Target, a CENP-V/GFA domain-containing protein from Fusarium: MASPSNSSSKILEGGCLCEAVRYKISFPKDHSLSNDTLGCICQCTQCRKQTGSFFLATLTVPVSAIEWQGTSEDKIKRYRKSENIARGFCGDCGSFLFWHPDGQDISIATGSLDPLYLFGEGVEGKSEIPPDGYAKEIFSGHFNVEFCESEIKGVTDGMPILHKGKRCQGDSSKS

Starting design, a 76-residue minibinder: VTYTRATMLRMIDFGEKLGIITPESAERLRRSLRERGEDFTDDDEDDVRMIRFAFRRALRKTEDPEVRAQLERFLQ

Modelled complex:
Amino acid sequence: MASPSNSSSKILEGGCLCEAVRYKISFPKDHSLSNDTLGCICQCTQCRKQTGSFFLATLTVPVSAIEWQGTSEDKIKRYRKSENIARGFCGDCGSFLFWHPDGQDISIATGSLDPLYLFGEGVEGKSEIPPDGYAKEIFSGHFNVEFCESEIKGVTDGMPILHKGKRCQGDSSKS
Amino acid sequence: VTYTRATMLRMIDFGEKLGIITPESAERLRRSLRERGEDFTDDDEDDVRMIRFAFRRALRKTEDPEVRAQLERFLQ
Repeated sequence: MASPSNSSSKILEGGCLCEAVRYKISFPKDHSLSNDTLGCICQCTQCRKQTGSFFLATLTVPVSAIEWQGTSEDKIKRYRKSENIARGFCGDCGSFLFWHPDGQDISIATGSLDPLYLFGEGVEGKSEIPPDGYAKEIFSGHFNVEFCESEIKGVTDGMPILHKGKRCQGDSSKS
Repeated sequence: VTYTRATMLRMIDFGEKLGIITPESAERLRRSLRERGEDFTDDDEDDVRMIRFAFRRALRKTEDPEVRAQLERFLQ
């Protein structure tokens, strides 16, 4: 596996609203982000309550690929509704940062990625970041859309992005 | 697949037998399901997501066609 520290690595950076938590994600240069084990949009009730939004969009990465900068780890708080799963957020500003089942890869909230990595600068050939950023690759069609039976009539049920990925059922609470 | 208690228990059993879910995690999941009763509720959402997450990861690593087919059926 190529070292994540060389100049040919694929880098994504982000953090919380107050910047007290910062992270750097490093992949091998040829690592594809268009993969149905990486991108996920979840419409479950817990994700909605946790984020205050209609859904949570994440990118899954190996724990070894993420580097928490400076004193960031001191600022992260973890909530465990389920014994095996941590929901991480900034203790200073409340920004939701990750969903992490114990002993497995970590799912980073894509809304916490810096704008440069989400939608780029629109200019080719000046950096290793694509002109349109990485969000287009992550959510290109090879990602999962969880709990589609929890779609909100007249709101999320017509959103094109929620029909672009692999649609997964998961809400029997309404039966 | 429709997520009922029975379906979740079958997924947990399958995952444990294949080493996708550790015995300790499987027991915690089963205990949680017993405590919440027979009706699937919002409290079960993280467990479903975690099991699906583990199965997708296993699907990427598993070469056995029969195991892959079964994982795909559970992930439908």

The target site combines strands carrying I85, R87, W99 and P101 with polar loops at K81–N84 and D102–D105, along with C44, Q46 and F147. The binder meets it mainly through helix 3 and the preceding loop. All structures and outcomes here are computed predictions, untested by experiment. Each mutant is built from and compared with the reference, the best design so far.

## Mutant 1

What comes of F40→Y and E45→L? Binder F40 touches target S172, while E45 hydrogen-bonds to target T45 and Q46.

The ranking hardly moves, so neither change is kept. Y40 finds no lasting partner, and L45 rests against target C44, Q46, F147 and S172. Nonpolar packing may offset the lost hydrogen bonds.

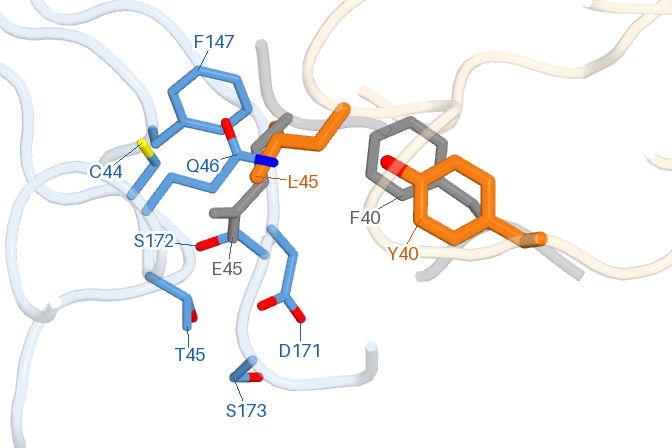
E45→L and F40→Y near target C44, Q46, F147 and S172, with old side chains gray, new ones orange and target residues blue. The close-ups each come from a single predicted structure, whose polar contacts are dashed; the text goes by what most predictions agree on, which may be fewer bonds.

## Mutant 2

How do M50→A and A54→P fare in helix 3? M50 lies against target N84, I85, W99 and P101, and A54 grazes target Q104.

The mutant roughly ties with the reference, which stays. A50 retains target W99 and P101, and both new residues contact target Q104, perhaps compensating for the shortened side chain.

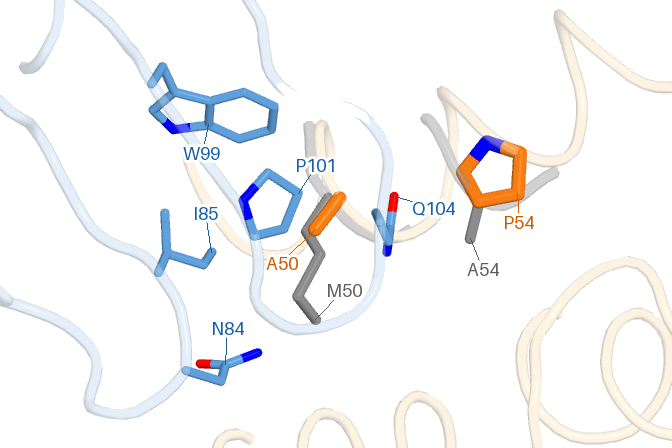
M50→A and A54→P beside target W99, P101 and Q104.

## Mutant 3

In helix 3, D46 forms a salt bridge with target R87 and a hydrogen bond with target W99, while D47 hydrogen-bonds to target S82. What follows from D46→E and D47→A?

The score is about level, and both are dropped. E46 loses the bridge but takes over the bond to target S82, which A47 cannot supply. These polar contacts appear exchangeable.

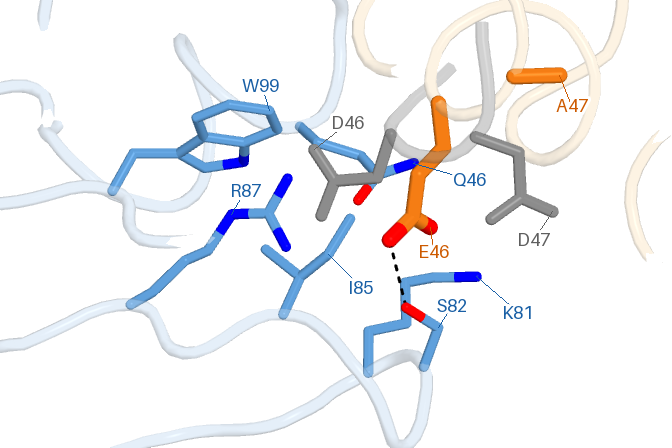
D46→E and D47→A near target S82, R87 and W99.

## Mutant 4

Does Y3→V matter, given that this loop tyrosine leans on target Q169 and G170?

The design ranks much as before, so Y3 stays. Valine makes no consistent contact, suggesting that this peripheral patch contributes little.

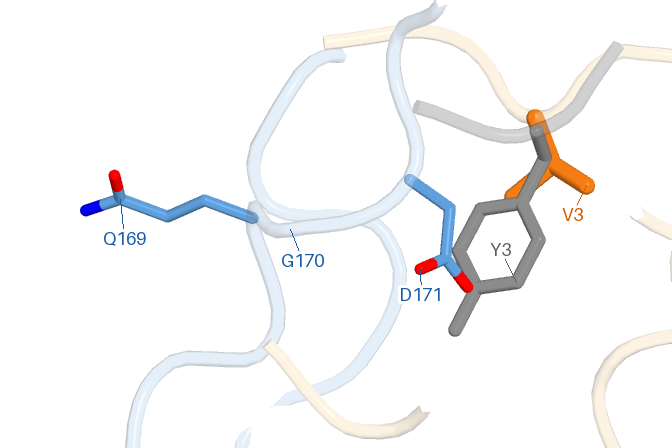
Y3→V with target Q169, G170 and D171.

## Mutant 5

R57 in helix 3 brushes target G103, Q104 and D105. What does the charge reversal R57→E do?

It makes no real difference and is set aside. E57 sits near the similarly negative target D105, but the position may be too loosely engaged for repulsion to count.

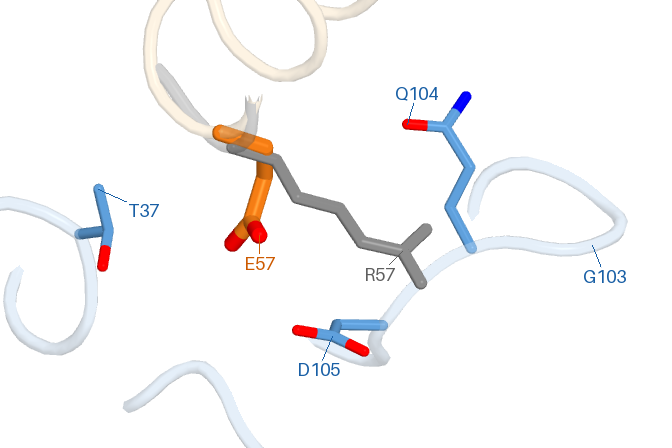
R57→E beside target G103, Q104 and D105.

## Mutant 6

What about L9→F in helix 1 with S25→I in helix 2? L9 has no regular target contact, and S25 only skims target N84.

This mutant ranks better and becomes the reference. F9 also lacks a target partner, and I25 just reaches target D102. The contacts do not explain the gain, and neither change can be credited alone.

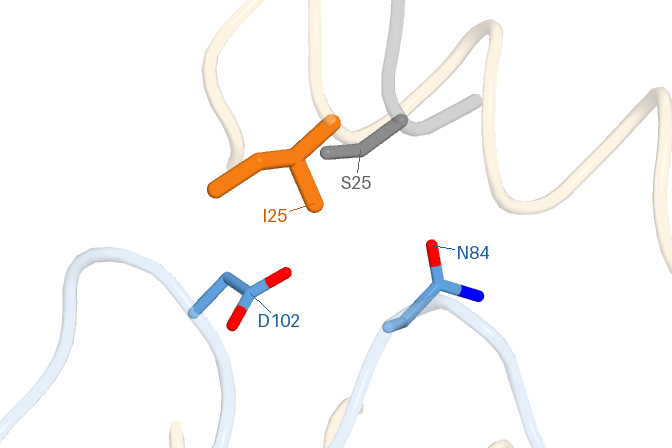
S25→I near target N84 and D102.

## Mutant 7

S32 in helix 2 has no settled target partner, while R57 now forms a salt bridge with target D105. How does the design respond to S32→Y and R57→Y?

It is inferior by the score and is discarded. Its placement on the target is too uncertain to read new contacts. Added bulk could be responsible, at either position.

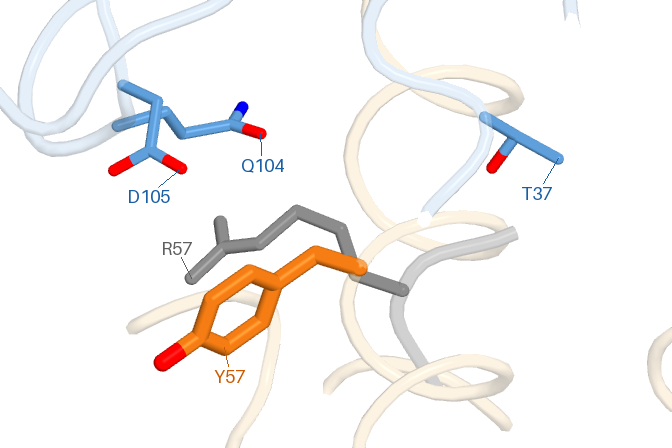
R57→Y with target T37, Q104 and D105.

## Mutant 8

What happens with R28→Q and R60→V? In helix 2, R28 pairs with the charge of target E83 and hydrogen-bonds to target N84. In helix 3, R60 touches target T37.

The result is a near tie, leaving the reference in place. Both shorter replacements only graze those partners, so the arginine contacts seem dispensable here.

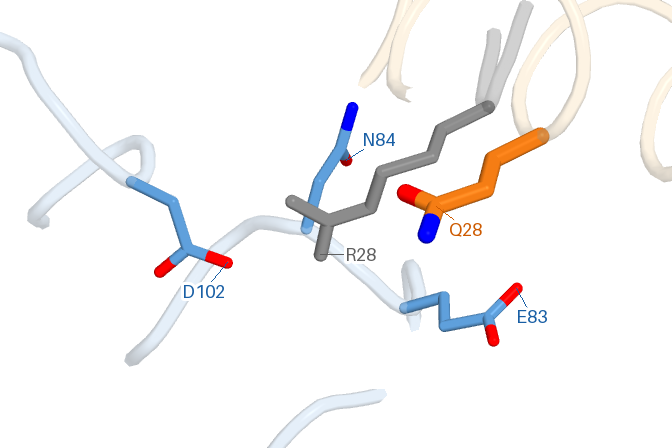
R28→Q beside target E83, N84 and D102.

## Mutant 9

Binder loop residue D42 touches target T45 and hydrogen-bonds through its backbone to target Q46. Where does D42→H rank?

It ranks about level and is not adopted. Histidine preserves both contacts, probably because neither requires an acidic side chain.

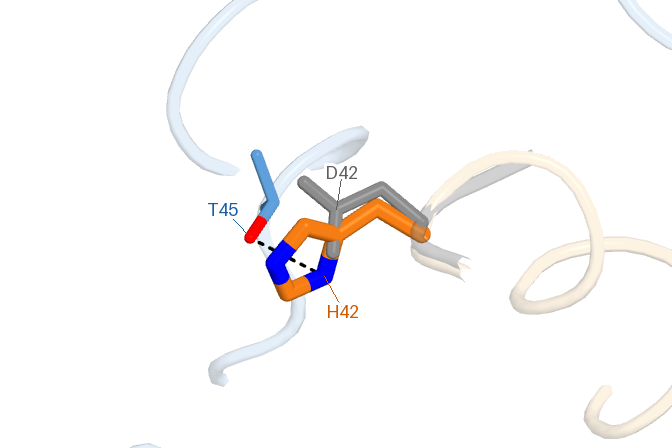
D42→H next to target T45.

## Mutant 10

What is the effect of M50→Y, where the reference's methionine rests on target N84 and I85?

The mutant is far superior by the score and becomes the reference. Y50 keeps those contacts, adds target P101, D102 and Q104, and hydrogen-bonds to Q104 and the D102 backbone. The binder shifts, gaining a backbone hydrogen bond from its I20 to target Q104 and losing the contacts of its D42. Tyrosine probably suits this spot because its ring covers nonpolar surface while its hydroxyl reaches the polar loop.

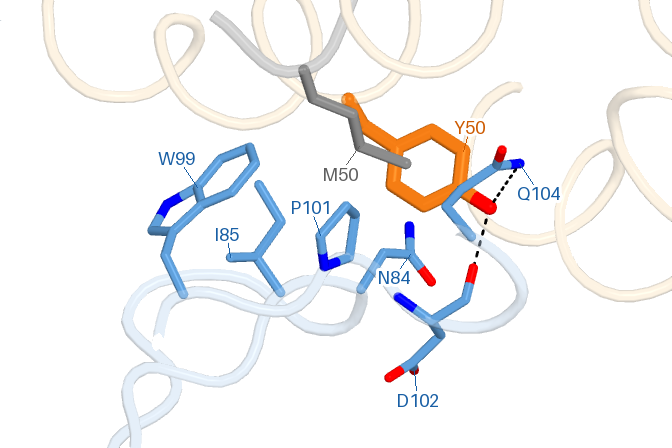
M50→Y among target N84, I85, P101, D102 and Q104.

## Mutant 11

R49 in helix 3 touches target C44, Q46, W99 and F147, close to the positive target R87. Does R49→Y alter the ranking?

Not appreciably, and R49 stays. Tyrosine packs against the same residues without the like-charge encounter, which suggests that the repulsion costs little.

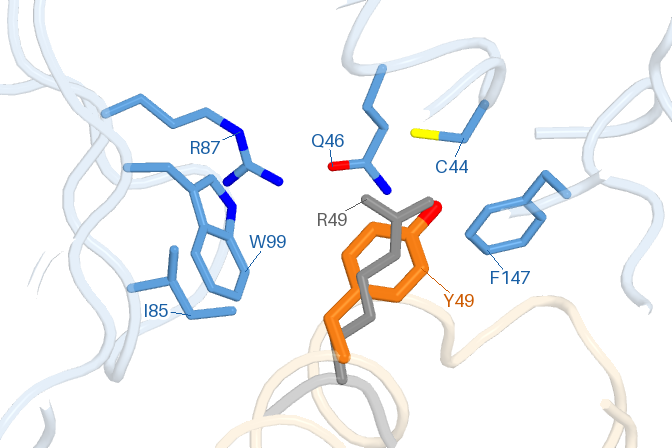
R49→Y among target C44, Q46, R87, W99 and F147.

## Mutant 12

How does Q70→R fare in helix 4, where glutamine makes no sustained contact with the target?

It ranks better and is carried into the new reference. R70 makes no such contact either, so the interface offers no explanation. An effect on overall charge or the binder's own fold is possible.

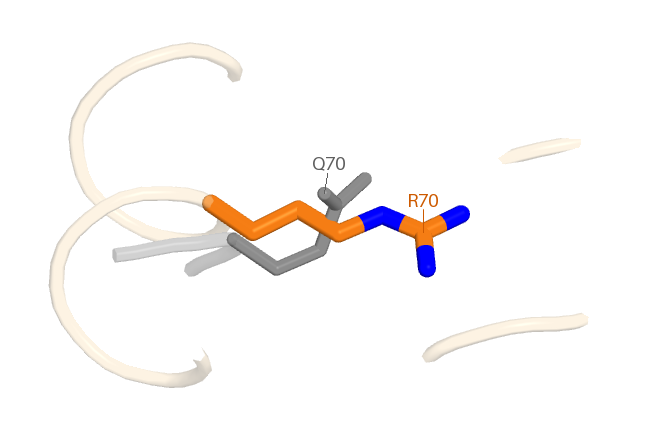
Q70→R, with no target residue close enough to draw.

## Mutant 13

Binder loop residue T22 has no stable target contact. R57 now hydrogen-bonds to target G103 and Q104 and bridges to target D105. What do T22→L and R57→Q bring?

The score is essentially unchanged, and the reference stands. L22 skims target G103, and Q57 only brushes target T60 and D105. Binder K61 gains a salt bridge to D105, possibly standing in for the arginine.

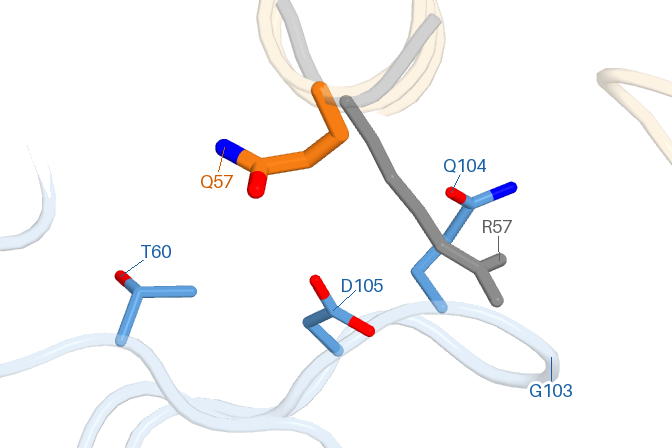
R57→Q near target T60, G103, Q104 and D105.

## Mutant 14

What results from D43→E, at a loop position that touches target F147 and hydrogen-bonds through its backbone to target Q46?

The two designs rank alike, so D43 remains. Glutamate keeps both contacts and also reaches target D171, apparently to little benefit.

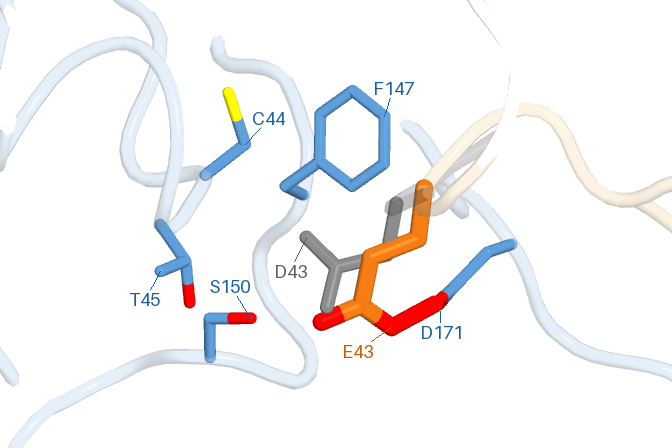
D43→E with target F147 and D171.

## Mutant 15

Binder loop residue T41 has no persistent target partner, while Y50 spans target N84, I85 and P101 and hydrogen-bonds to target D102 and Q104. How do T41→S and Y50→L compare?

The mutant ranks far worse and is rejected. S41 remains unengaged. L50 retains target N84, I85 and P101 but loses D102 and Q104, and the binder shifts. Although the changes are not separated, the likely cause is that leucine lacks tyrosine's reach and hydroxyl.

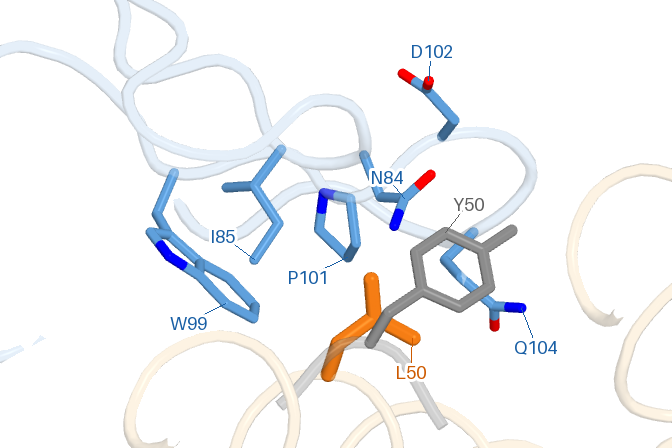
Y50→L among target N84, I85, P101, D102 and Q104.

## What the target wants

The best design is mutant 12, which carries L9→F, S25→I, M50→Y and Q70→R and ranks far better than the start: VTYTRATMFRMIDFGEKLGIITPEIAERLRRSLRERGEDFTDDDEDDVRYIRFAFRRALRKTEDPEVRARLERFLQ

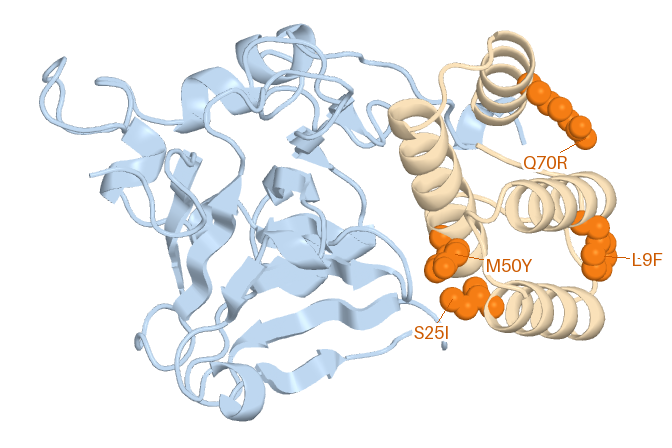
The final complex, with the target pale blue, the binder pale orange and side chains that differ from the start as orange spheres.

The final interface is confidently modelled, and above all the predictions favor tyrosine at binder position 50, joining packing against target I85 and P101 with hydrogen bonds to target D102 and Q104. Nearby, binder F53 covers target W99 and P101, though no mutant tests whether it must be aromatic.

Complementary charges surround this center: binder D46 meets target R87, binder R28 and R31 meet target E83, and binder R57 and R60 meet target D105. Those that are varied can be replaced without clear cost in at least one mutant, as can the tested positions in the loop before helix 3. The predictions also favor binder F9 with I25, and R70, for reasons the contacts leave open.

They argue against a purely nonpolar side chain such as methionine or leucine at binder position 50, and against introducing tyrosines at binder positions 32 and 57 together.